Replacements in a minibinder against an endonuclease domain-containing protein

The target is an endonuclease domain-containing protein.

Target sequence: MASNEFGAATARESTHNRARRLRRGMTHPERLLWSVLRNRGLGGLKFRRQCPIGSYVVDFYCHERRLVVEVDGESHEGQEKKDARRQEFLQEFGYQVFRVTNDEVLSNLEGVALGIAKAAGVMV

Starting binder sequence: QDFDYKKIIEINDNLARKVLSAGNSEDFEKARKEYKELLKDVVKELSKTPDPKEAQELIFKLQIVFLKYLLAYIKKQQKKKKKQ

Folding the sequences together gives this model.
């Protein structure tokens, strides 16, 4: 009798790998910012990518400082109420939210890094 | 009339070293301001090039180098806070 559990495990791994890939499907600005944050590169702080908090998945999260970092796409006009609700929820539950645009990351990466460091309390 | 990539990289390297070695916030911000002006000048000059990929690669390289030193400065400031 052939083991169908190998096929099922393979299917589950493929689905899990696909979900992980979708979860890791970062835009170029997000990849660039992650290169700053990964491996404790910013002030020795540990950041995680695509972290679930409540019903939201945030771009980057530092638990030590309860700091959420969000990189906003180009849908600023049609998303303002959703963005405000999301941020208000996070702040109500004790999270600090640092929000930047794609353009700010691409054109002012050092300023973004410094801003995050200040928000996290590792710079004055 | 020398738009010299190597000279621009050297100036950027000098500014990056200035930010890392800054002894106070005024010197730190001054080096950052000069770096931002350098980037503005480079972007303006390279907007005249017909090959935008080359311009973007130079700009990206300048940003990454400066950022490396900025991150080192931030790490140094954290060590200073711990000693206090």
């Amino acid at each position: 009798m052939a083991s169908n559990e190998f096929g099922a495990a393979t299917a589950r791994e493929s689905t899990h790998n696909r979900a992980r890939r979708l979860r890791r499907g970062m835009t170029h600005p997000e990849r660039l910012l992650w290169s700053v944050l990964r491996n404790r590169g910013l002030g020795g702080l540990k950041f995680r990518r695509q972290c679930p908090i409540g019903s939201y998945v945030v771009d980057f999260y530092c638990h030590e400082r309860r700091l959420v970092v969000e990189v906003d796409g180009e849908s600023h006009e049609g998303q303002e109420k959703k963005d405000a609700r999301r941020q208000e929820f996070l702040q109500e539950f004790g999270y600090q939210v640092f929000r930047v645009t794609n353009d700010e990351v691409l054109s002012n990466l050092e300023g973004v890094a410094l801003g995050i460091a200040k928000a996290a309390g590792v710079m004055v | 009339q020398d738009f010299d990539y190597k000279k621009i990289i050297e100036i950027n390297d000098n500014l990056a070293r200035k930010v890392l070695s800054a002894g106070n916030s005024e010197d730190f911000e001054k080096a950052r301001k000069e770096y931002k002006e350098l980037l503005k000048d480079v972007v303006k000059e390279l907007s005249k090039t017909p090959d935008p990929k080359e311009a973007q690669e130079l700009i990206f390289k300048l940003q990454i180098v400066f950022l490396k030193y900025l991150l080192a400065y931030i790490k140094k400031q954290q060590k200073k806070k711990k000693k206090q």

Complexes of target and binder are modeled, so all structures and binding outcomes here are predictions, not measurements.

Mutant 1 introduces p.Arg32Phe, p.Leu39Lys and p.Gln78Ala into the starting binder. In binder helix 2, Arg32 forms a salt bridge with target Glu110 and rests on target Leu114, while Leu39 has no stable contact. In helix 3, Gln78 lies against target Val122. The mutant outperforms the start in silico and becomes the running best. Phe32 covers target Glu110, Gly111 and Leu114; Lys39 pairs with Glu110 and hydrogen-bonds to the target Ser107 backbone; Ala78 sits against target Gly43 and Val122. Binder Tyr35 gains a hydrogen bond to Glu110, and binder Lys36 loses its salt bridge there. The benefit may come from covering nonpolar surface with a ring while supplying positive charge from another position.

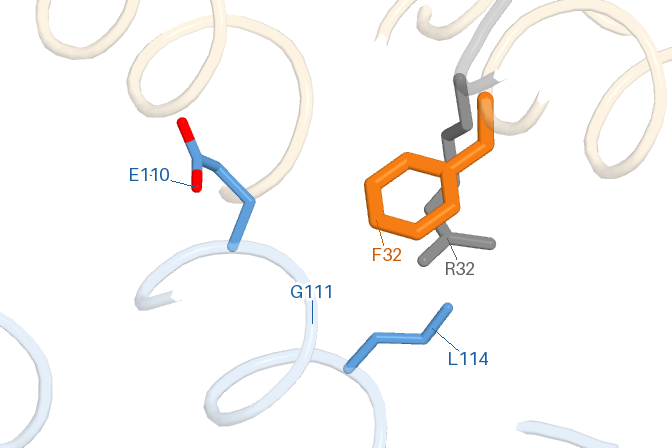
Binder p.Arg32Phe beside target Glu110, Gly111 and Leu114, with close-ups showing old side chains in gray, new ones in orange and target residues in blue. Here and below, any dashes link polar atoms that lie close in one sampled model; only those that persist from model to model count as bonds in the text.

Mutant 2 adds p.Glu29Asp, p.Leu67Ile and p.Gln77Ser to the running best. Binder Glu29 pairs with target Lys118, Leu67 rests on target Leu109 and Glu110, and Gln77 meets target Met123. The combination is computed to be unfavorable and is dropped. Ile67 keeps both contacts, but Asp29 has no lasting partner and Ser77 only grazes target Val122 and Met123, suggesting that the shorter side chains lack reach.

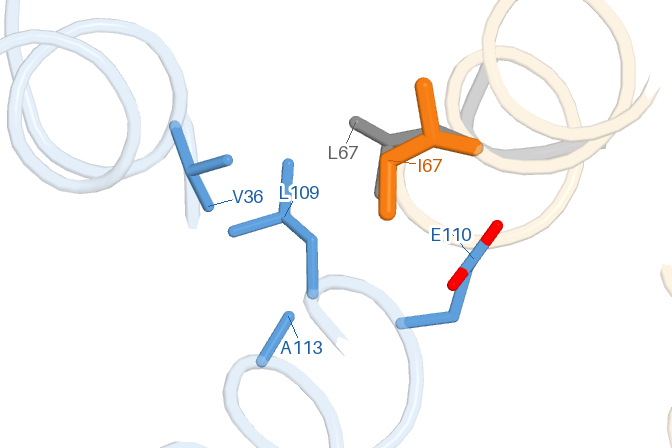
Binder p.Leu67Ile with target Val36, Leu109, Glu110 and Ala113.

Mutant 3 carries p.Tyr35Asp, p.Leu70Tyr and p.Ala78Ile. Binder Tyr35 and Leu70 both contact target Glu110, and Ala78 adjoins target Gly43 and Val122. It underperforms the running best by a wide margin in silico, and no reliable complex emerges. Aspartate could repel Glu110, while the two enlarged side chains may crowd the target.

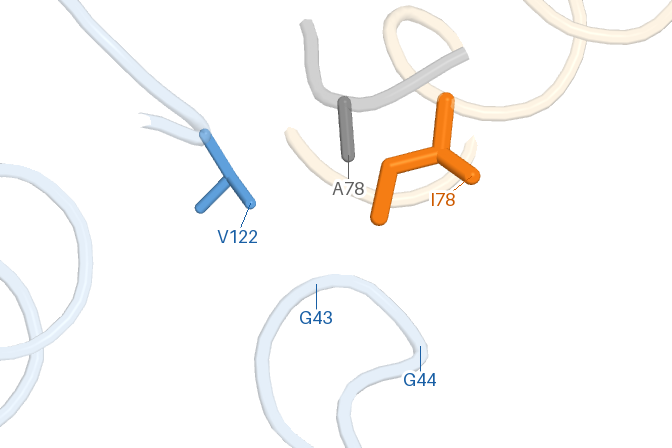
Binder p.Ala78Ile, overlaid on the earlier pose, with target Gly43, Gly44 and Val122.

In mutant 4, p.Phe32Met, p.Gln63Met and p.Leu70Glu alter three binder residues that touch target Glu110, with Phe32 also covering target Gly111 and Leu114. The computed result is strongly unfavorable. The binder's placement is uncertain, but a carboxylate at position 70, next to that of Glu110, is a plausible liability.

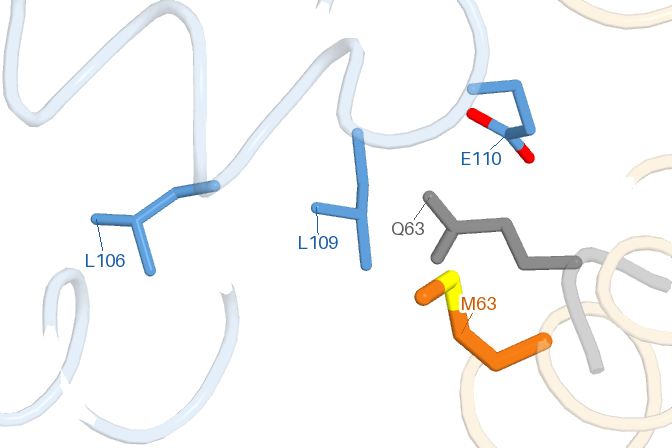
Binder p.Gln63Met, overlaid on the earlier pose, with target Leu106, Leu109 and Glu110.

Mutant 5 combines p.Tyr35Arg, p.Lys39Ser and p.Ile74His. Binder Tyr35 and Lys39 provide polar bonds to target Glu110, and Ile74 nestles among target Leu42, Ala117 and Met123. In silico, the mutant underperforms severely and gives no dependable binding mode. Histidine probably suits that nonpolar patch poorly, and Arg35 may not compensate for the two Glu110 partners removed.

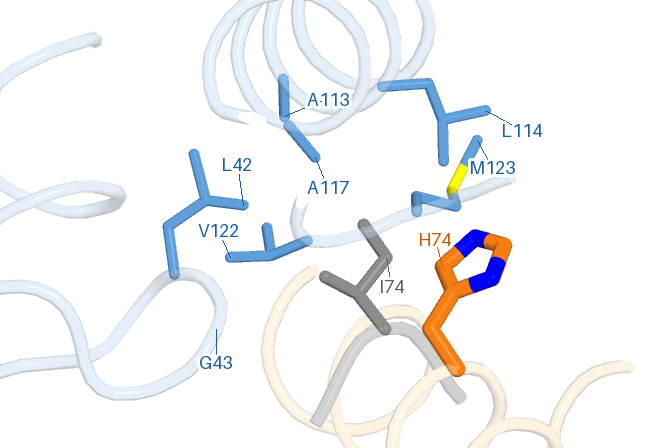
Binder p.Ile74His with target residues including Leu42, Ala117 and Met123.

Mutant 6 makes the replacements p.Gln63Lys, p.Leu71Ser and p.Ile74Ala. Binder Gln63 lies against target Glu110, Leu71 brushes target Val36, Gly41 and Leu42, and Ile74 occupies the neighboring nonpolar patch. These changes are computed to be highly unfavorable, leaving the pose unresolved. Shrinking two hydrophobic side chains on the same helix face likely sacrifices buried surface.

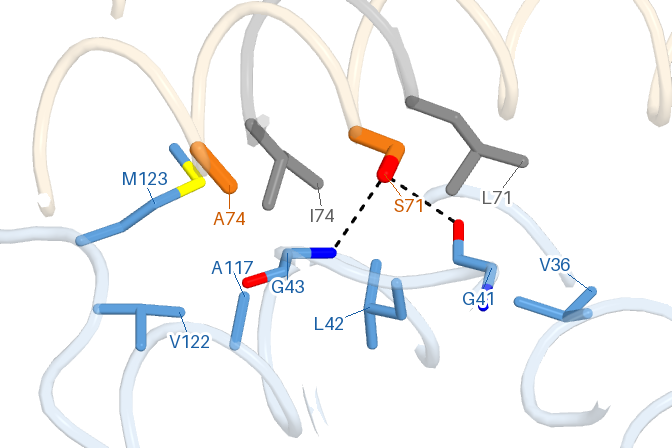
Binder p.Ile74Ala and p.Leu71Ser near target Val36, Leu42, Ala117 and Met123.

Mutant 7 contains p.Phe28Tyr, p.Glu29Lys and p.Lys81Gln. Binder Phe28 rests on target Leu114 and Met123, and Glu29 pairs with target Lys118. Lys81 lies along target Gly121 and Val122, hydrogen-bonding to the Gly121 backbone. The mutant greatly underperforms in silico. With no trustworthy pose, the explanation is tentative: Tyr28 could bring a hydroxyl into nonpolar surroundings, and Lys29 could repel Lys118.

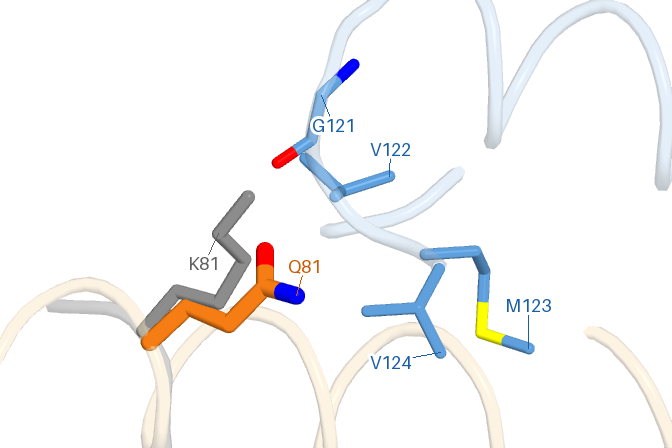
Binder p.Lys81Gln beside target Gly121, Val122, Met123 and Val124.

Mutant 8 brings together p.Tyr35Phe, p.Leu71Met and p.Lys81Thr. Binder Tyr35 hydrogen-bonds to target Glu110, Leu71 lightly contacts target Val36, Gly41 and Leu42, and Lys81 bonds to the target Gly121 backbone. The effect is computed to be roughly neutral, so the running best is retained. Phe35 still leans on Glu110, Met71 settles against Val36 and Gly41, and Thr81 only skims the target. Both hydrogen bonds disappear, as does the salt bridge from binder Glu29 to target Lys118. These polar links may be dispensable, or closer packing by Met71 may offset their loss.

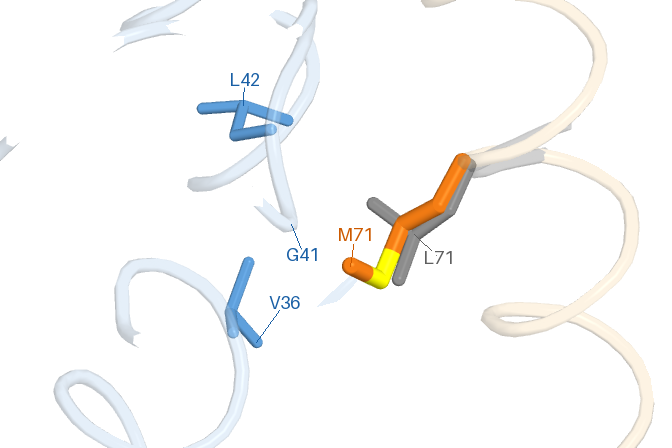
Binder p.Leu71Met with target Val36, Gly41 and Leu42.

Mutant 9 places p.Leu67Ile, p.Leu70Tyr and p.Leu71His in binder helix 3. Leu67 contacts target Leu109 and Glu110, Leu70 contacts Glu110, and Leu71 grazes target Val36, Gly41 and Leu42. The set is computed to be very unfavorable and yields no convincing complex. Two rings with polar groups may fit badly into a surface previously formed by leucines.

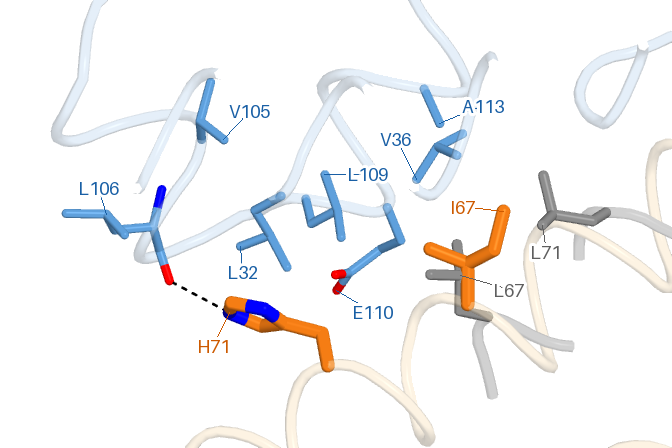
Binder p.Leu67Ile and p.Leu71His near target Leu32, Val36, Leu109 and Glu110.

Mutant 10 comprises p.Gln63Arg, p.Lys75Arg and p.Lys81Leu, also in helix 3. Binder Gln63 touches target Glu110, Lys75 hardly reaches target Gly43, and Lys81 bonds to target Gly121 while lying against Val122. This mutant outperforms the running best in silico and takes its place. Arg63 hydrogen-bonds to the target Leu106 backbone and lies along target Leu109 and Glu110. Arg75 hydrogen-bonds to the target Arg40 backbone, and Leu81 keeps the Val122 contact without the Gly121 bond. Arginine's reach and multiple donors plausibly suit exposed backbone carbonyls, although no replacement can be credited alone.

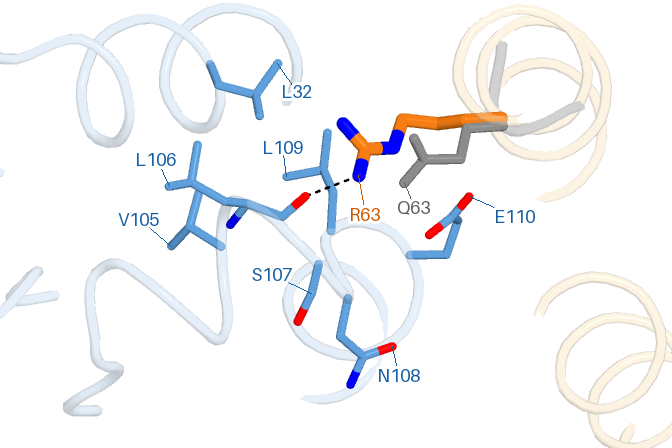
Binder p.Gln63Arg with target residues including Leu106, Leu109 and Glu110.

Mutant 11 adds p.Lys39Ser, p.Leu67Phe and p.Ala78Ser to this new running best. Binder Lys39 bonds to target Ser107 and Glu110, and Leu67 rests on target Leu109 and Glu110. Ala78 adjoins target Gly43 and shares a backbone hydrogen bond with target Val122. The mutant underperforms in silico and is set aside. Phe67 extends to target Val36 and Ala113, Ser78 adds a hydrogen bond to the Gly43 backbone, and binder Arg63 trades its Leu109 contact for a salt bridge to Glu110. Ser39, however, has no stable contact, and losing the lysine's bonds may outweigh the additions.

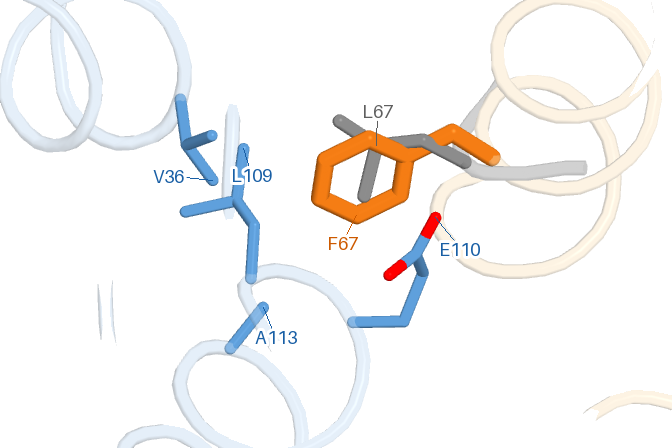
Binder p.Leu67Phe with target Val36, Leu109, Glu110 and Ala113.

Mutant 12 carries p.Arg63Gln, p.Leu70Gly and p.Ile74Arg. Binder Arg63 bonds to the target Leu106 backbone, Leu70 meets target Glu110, and Ile74 contacts target Leu42, Ala117 and Met123. A strongly unfavorable result is computed, with no well-defined pose. Glycine likely removes packing and loosens the helix, while Arg74 would push a charge into a hydrophobic site.

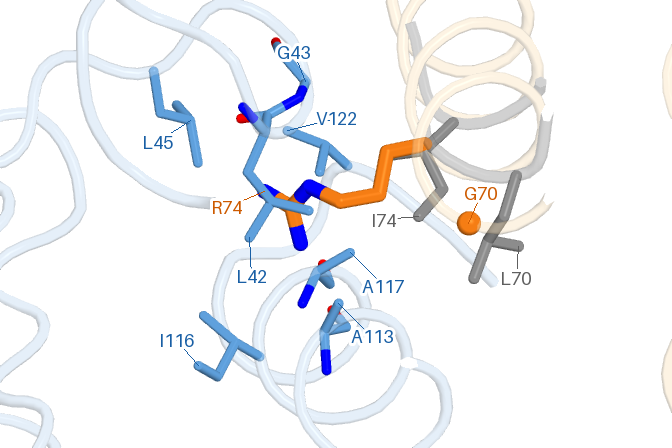
Binder p.Ile74Arg and p.Leu70Gly, overlaid on the earlier pose, near target Leu42, Ala113 and Ala117.

In mutant 13, the replacements are p.Phe66Pro, p.Leu71Ile and p.Tyr73Phe. Binder Phe66 skims target Glu110, Leu71 skims target Val36, Gly41 and Leu42, and Tyr73 rests on target Met123. It underperforms drastically in silico and cannot be positioned reliably. Proline lacks the backbone NH that a helix needs, so distortion of helix 3 is a reasonable suspicion.

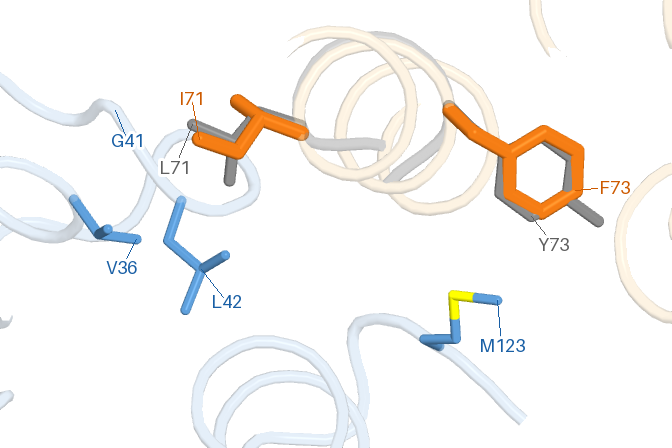
Binder p.Leu71Ile and p.Tyr73Phe with target Val36, Gly41, Leu42 and Met123.

Mutant 14 combines p.Lys39Arg, p.Leu67Thr and p.Tyr73Glu. Binder Lys39 engages target Ser107 and Glu110, Leu67 covers target Leu109 and Glu110, and Tyr73 meets target Met123. The trio is computed to be highly unfavorable. Arg39 keeps the salt bridge but not the Ser107 bond, Thr67 makes only glancing contact, and Glu73 has no consistent partner. Binder Arg63 also leaves Glu110. New contacts from binder Phe66, Leu71 and Leu81 apparently cannot make up for these losses.

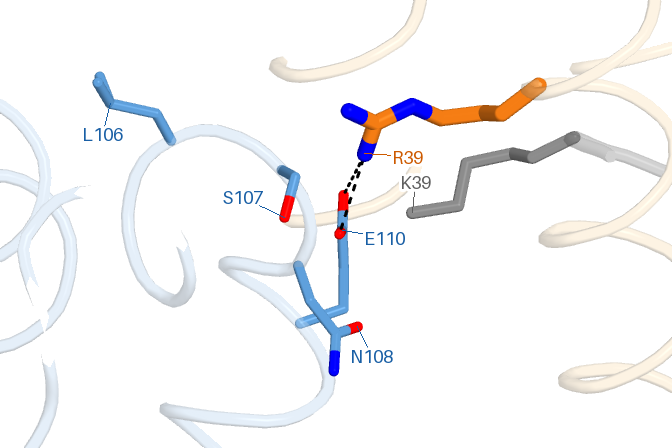
Binder p.Lys39Arg with target Leu106, Ser107, Asn108 and Glu110.

Mutant 15 contains p.Lys39Glu, p.Leu67Gln and p.Ala78Val. Binder Lys39 pairs with target Glu110, Leu67 contacts target Leu109 and Glu110, and Ala78 sits close to target Gly43 and Val122. In silico it underperforms heavily, without a credible binding mode. The charge reversal probably turns attraction to Glu110 into repulsion, and polar Gln67 and branched Val78 may add to the mismatch.

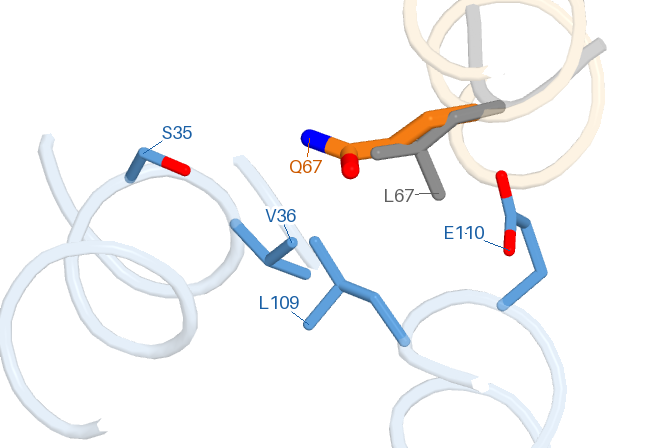
Binder p.Leu67Gln with target Ser35, Val36, Leu109 and Glu110.

Mutant 16 introduces p.Phe66His, p.Ile74Met and p.Ala78Leu. Binder Phe66 brushes target Glu110, Ile74 meets target Leu42, Ala117 and Met123, and Ala78 adjoins target Gly43 and Val122. The computed effect is severely unfavorable, and the pose is indeterminate. Because positions 74 and 78 remain nonpolar, shape may be the problem, with Leu78 perhaps too large for the close backbone approach.

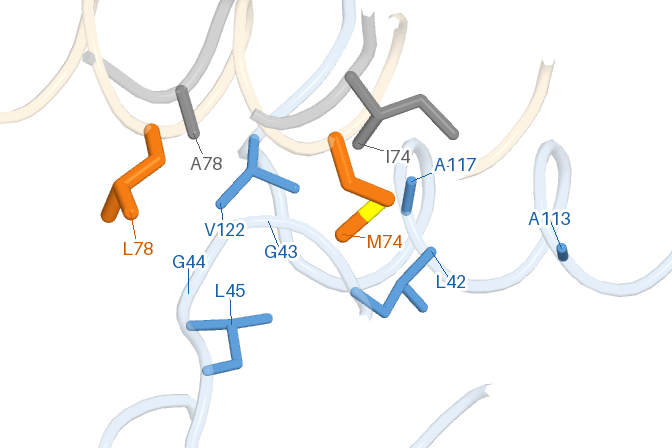
Binder p.Ile74Met and p.Ala78Leu, overlaid on the earlier pose, near target Leu42, Gly43, Ala117 and Val122.

Mutant 17 consists of p.Glu29Lys, p.Lys39Arg and p.Leu67Phe. Binder Glu29 pairs with target Lys118, Lys39 bonds to target Ser107 and Glu110, and Leu67 rests on target Leu109 and Glu110. It underperforms the running best in silico. Lys29 finds no stable partner, and Arg39 only grazes Ser107 and Glu110. As in mutant 11, Phe67 reaches target Val36 and Ala113, while binder Arg63 leaves Leu109 and pairs with Glu110. Both mutants also lose Lys39, so it is unclear whether the ring itself is harmful.

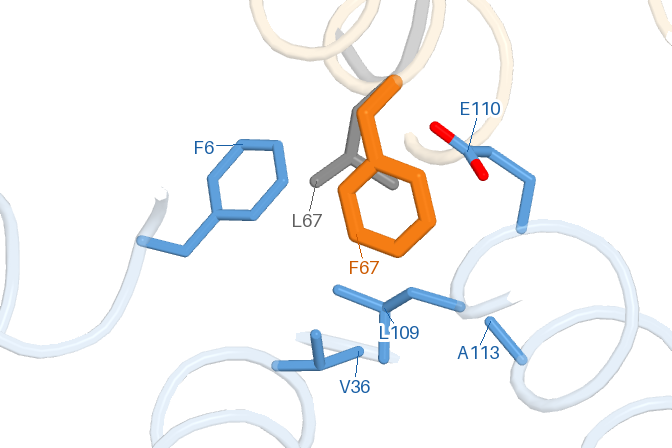
Binder p.Leu67Phe, with the old binder overlaid on the new pose, near target Val36, Leu109, Glu110 and Ala113.

Mutant 18 makes the replacements p.Tyr35Asn, p.Leu70Asn and p.Ala78Trp. Binder Tyr35 and Leu70 lie against target Glu110, and Ala78 against target Gly43 and Val122. The mutant is computed to be very unfavorable, and no arrangement is predicted with assurance. The asparagines probably give up nonpolar contact, while tryptophan may be difficult to accommodate between the target loops.

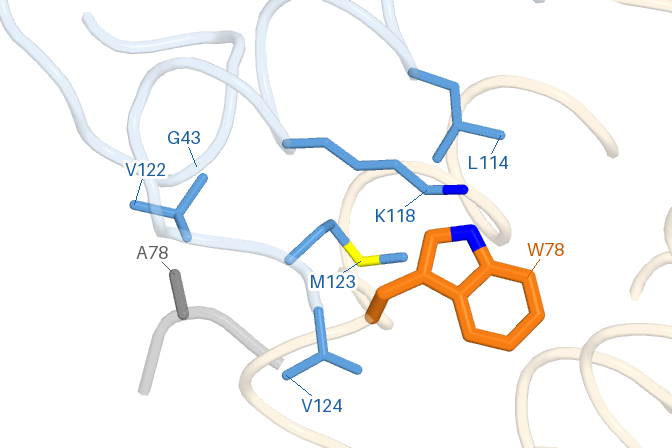
Binder p.Ala78Trp, overlaid on the earlier pose, near target Gly43, Lys118, Val122 and Met123.

Mutant 19 carries p.Glu29Leu, p.Phe32Glu and p.Leu67Val. Binder Glu29 pairs with target Lys118, Phe32 covers target Glu110 and Leu114, and Leu67 contacts target Leu109 and Glu110. It underperforms by a large margin in silico. Val67 preserves its contacts, but Leu29 and Glu32 make no lasting ones. Binder Arg63 exchanges packing against Glu110 for a salt bridge, and binder Phe60 and Leu70 gain contacts with target Leu32 and Leu114, respectively. Replacing a ring with an acid beside Glu110 is a likely source of the penalty.

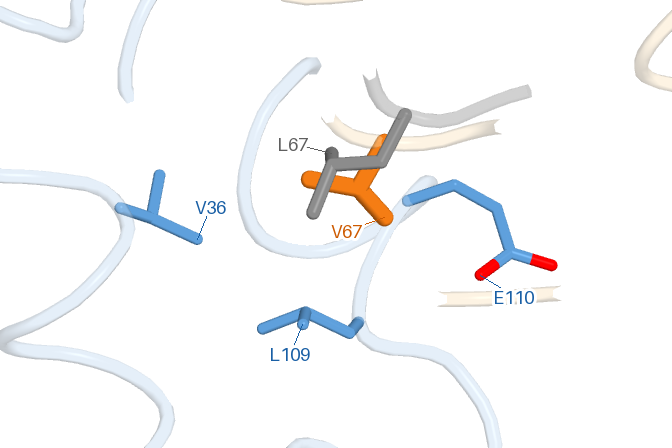
Binder p.Leu67Val with target Val36, Leu109 and Glu110.

The overall best is mutant 10, which retains p.Arg32Phe, p.Leu39Lys and p.Gln78Ala and adds p.Gln63Arg, p.Lys75Arg and p.Lys81Leu. It far outperforms the starting binder in silico, and its interface is predicted with confidence.

Final binder sequence: QDFDYKKIIEINDNLARKVLSAGNSEDFEKAFKEYKELKKDVVKELSKTPDPKEAQELIFKLRIVFLKYLLAYIRKQAKKLKKQ

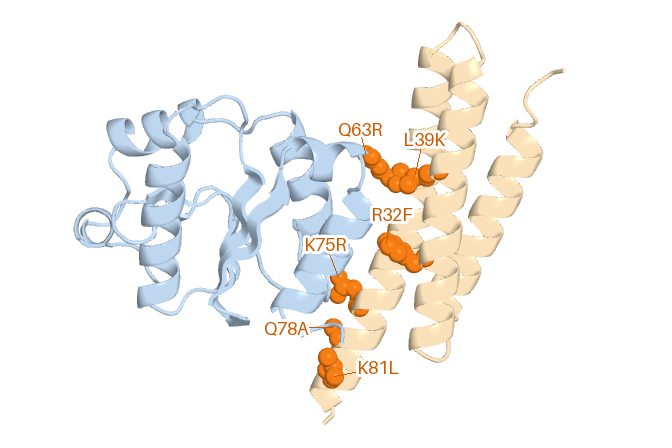
The whole final complex, with the target in pale blue, the binder in pale orange and side chains that differ from the start as orange spheres.

Since replacements always occur in groups, the preferences of single positions are inferences. The predictions favor a binder that surrounds target Glu110 with aromatic residues at 32 and 35, leucines at 67 and 70, and basic residues at 39 and 63. Lysine is preferred at 39, where it also reaches the target Ser107 backbone. Arginines at 63 and 75 bond to the target backbone at Leu106 and Arg40.

On the nonpolar surface formed by target Leu42, Leu114, Ala117, Val122 and Met123, the predictions favor binder Phe28, Tyr73, Ile74 and Leu81, with a small residue at 78 permitting close backbone contact. The Tyr35 hydroxyl and the Glu29 salt bridge appear less essential, and position 71 seems to tolerate methionine. The modeled outcomes argue against acids at 32, 35, 39 or 70, polar or shortened side chains at 67, 70 and 74, bulky hydrophobic residues at 78, and proline or glycine within helix 3.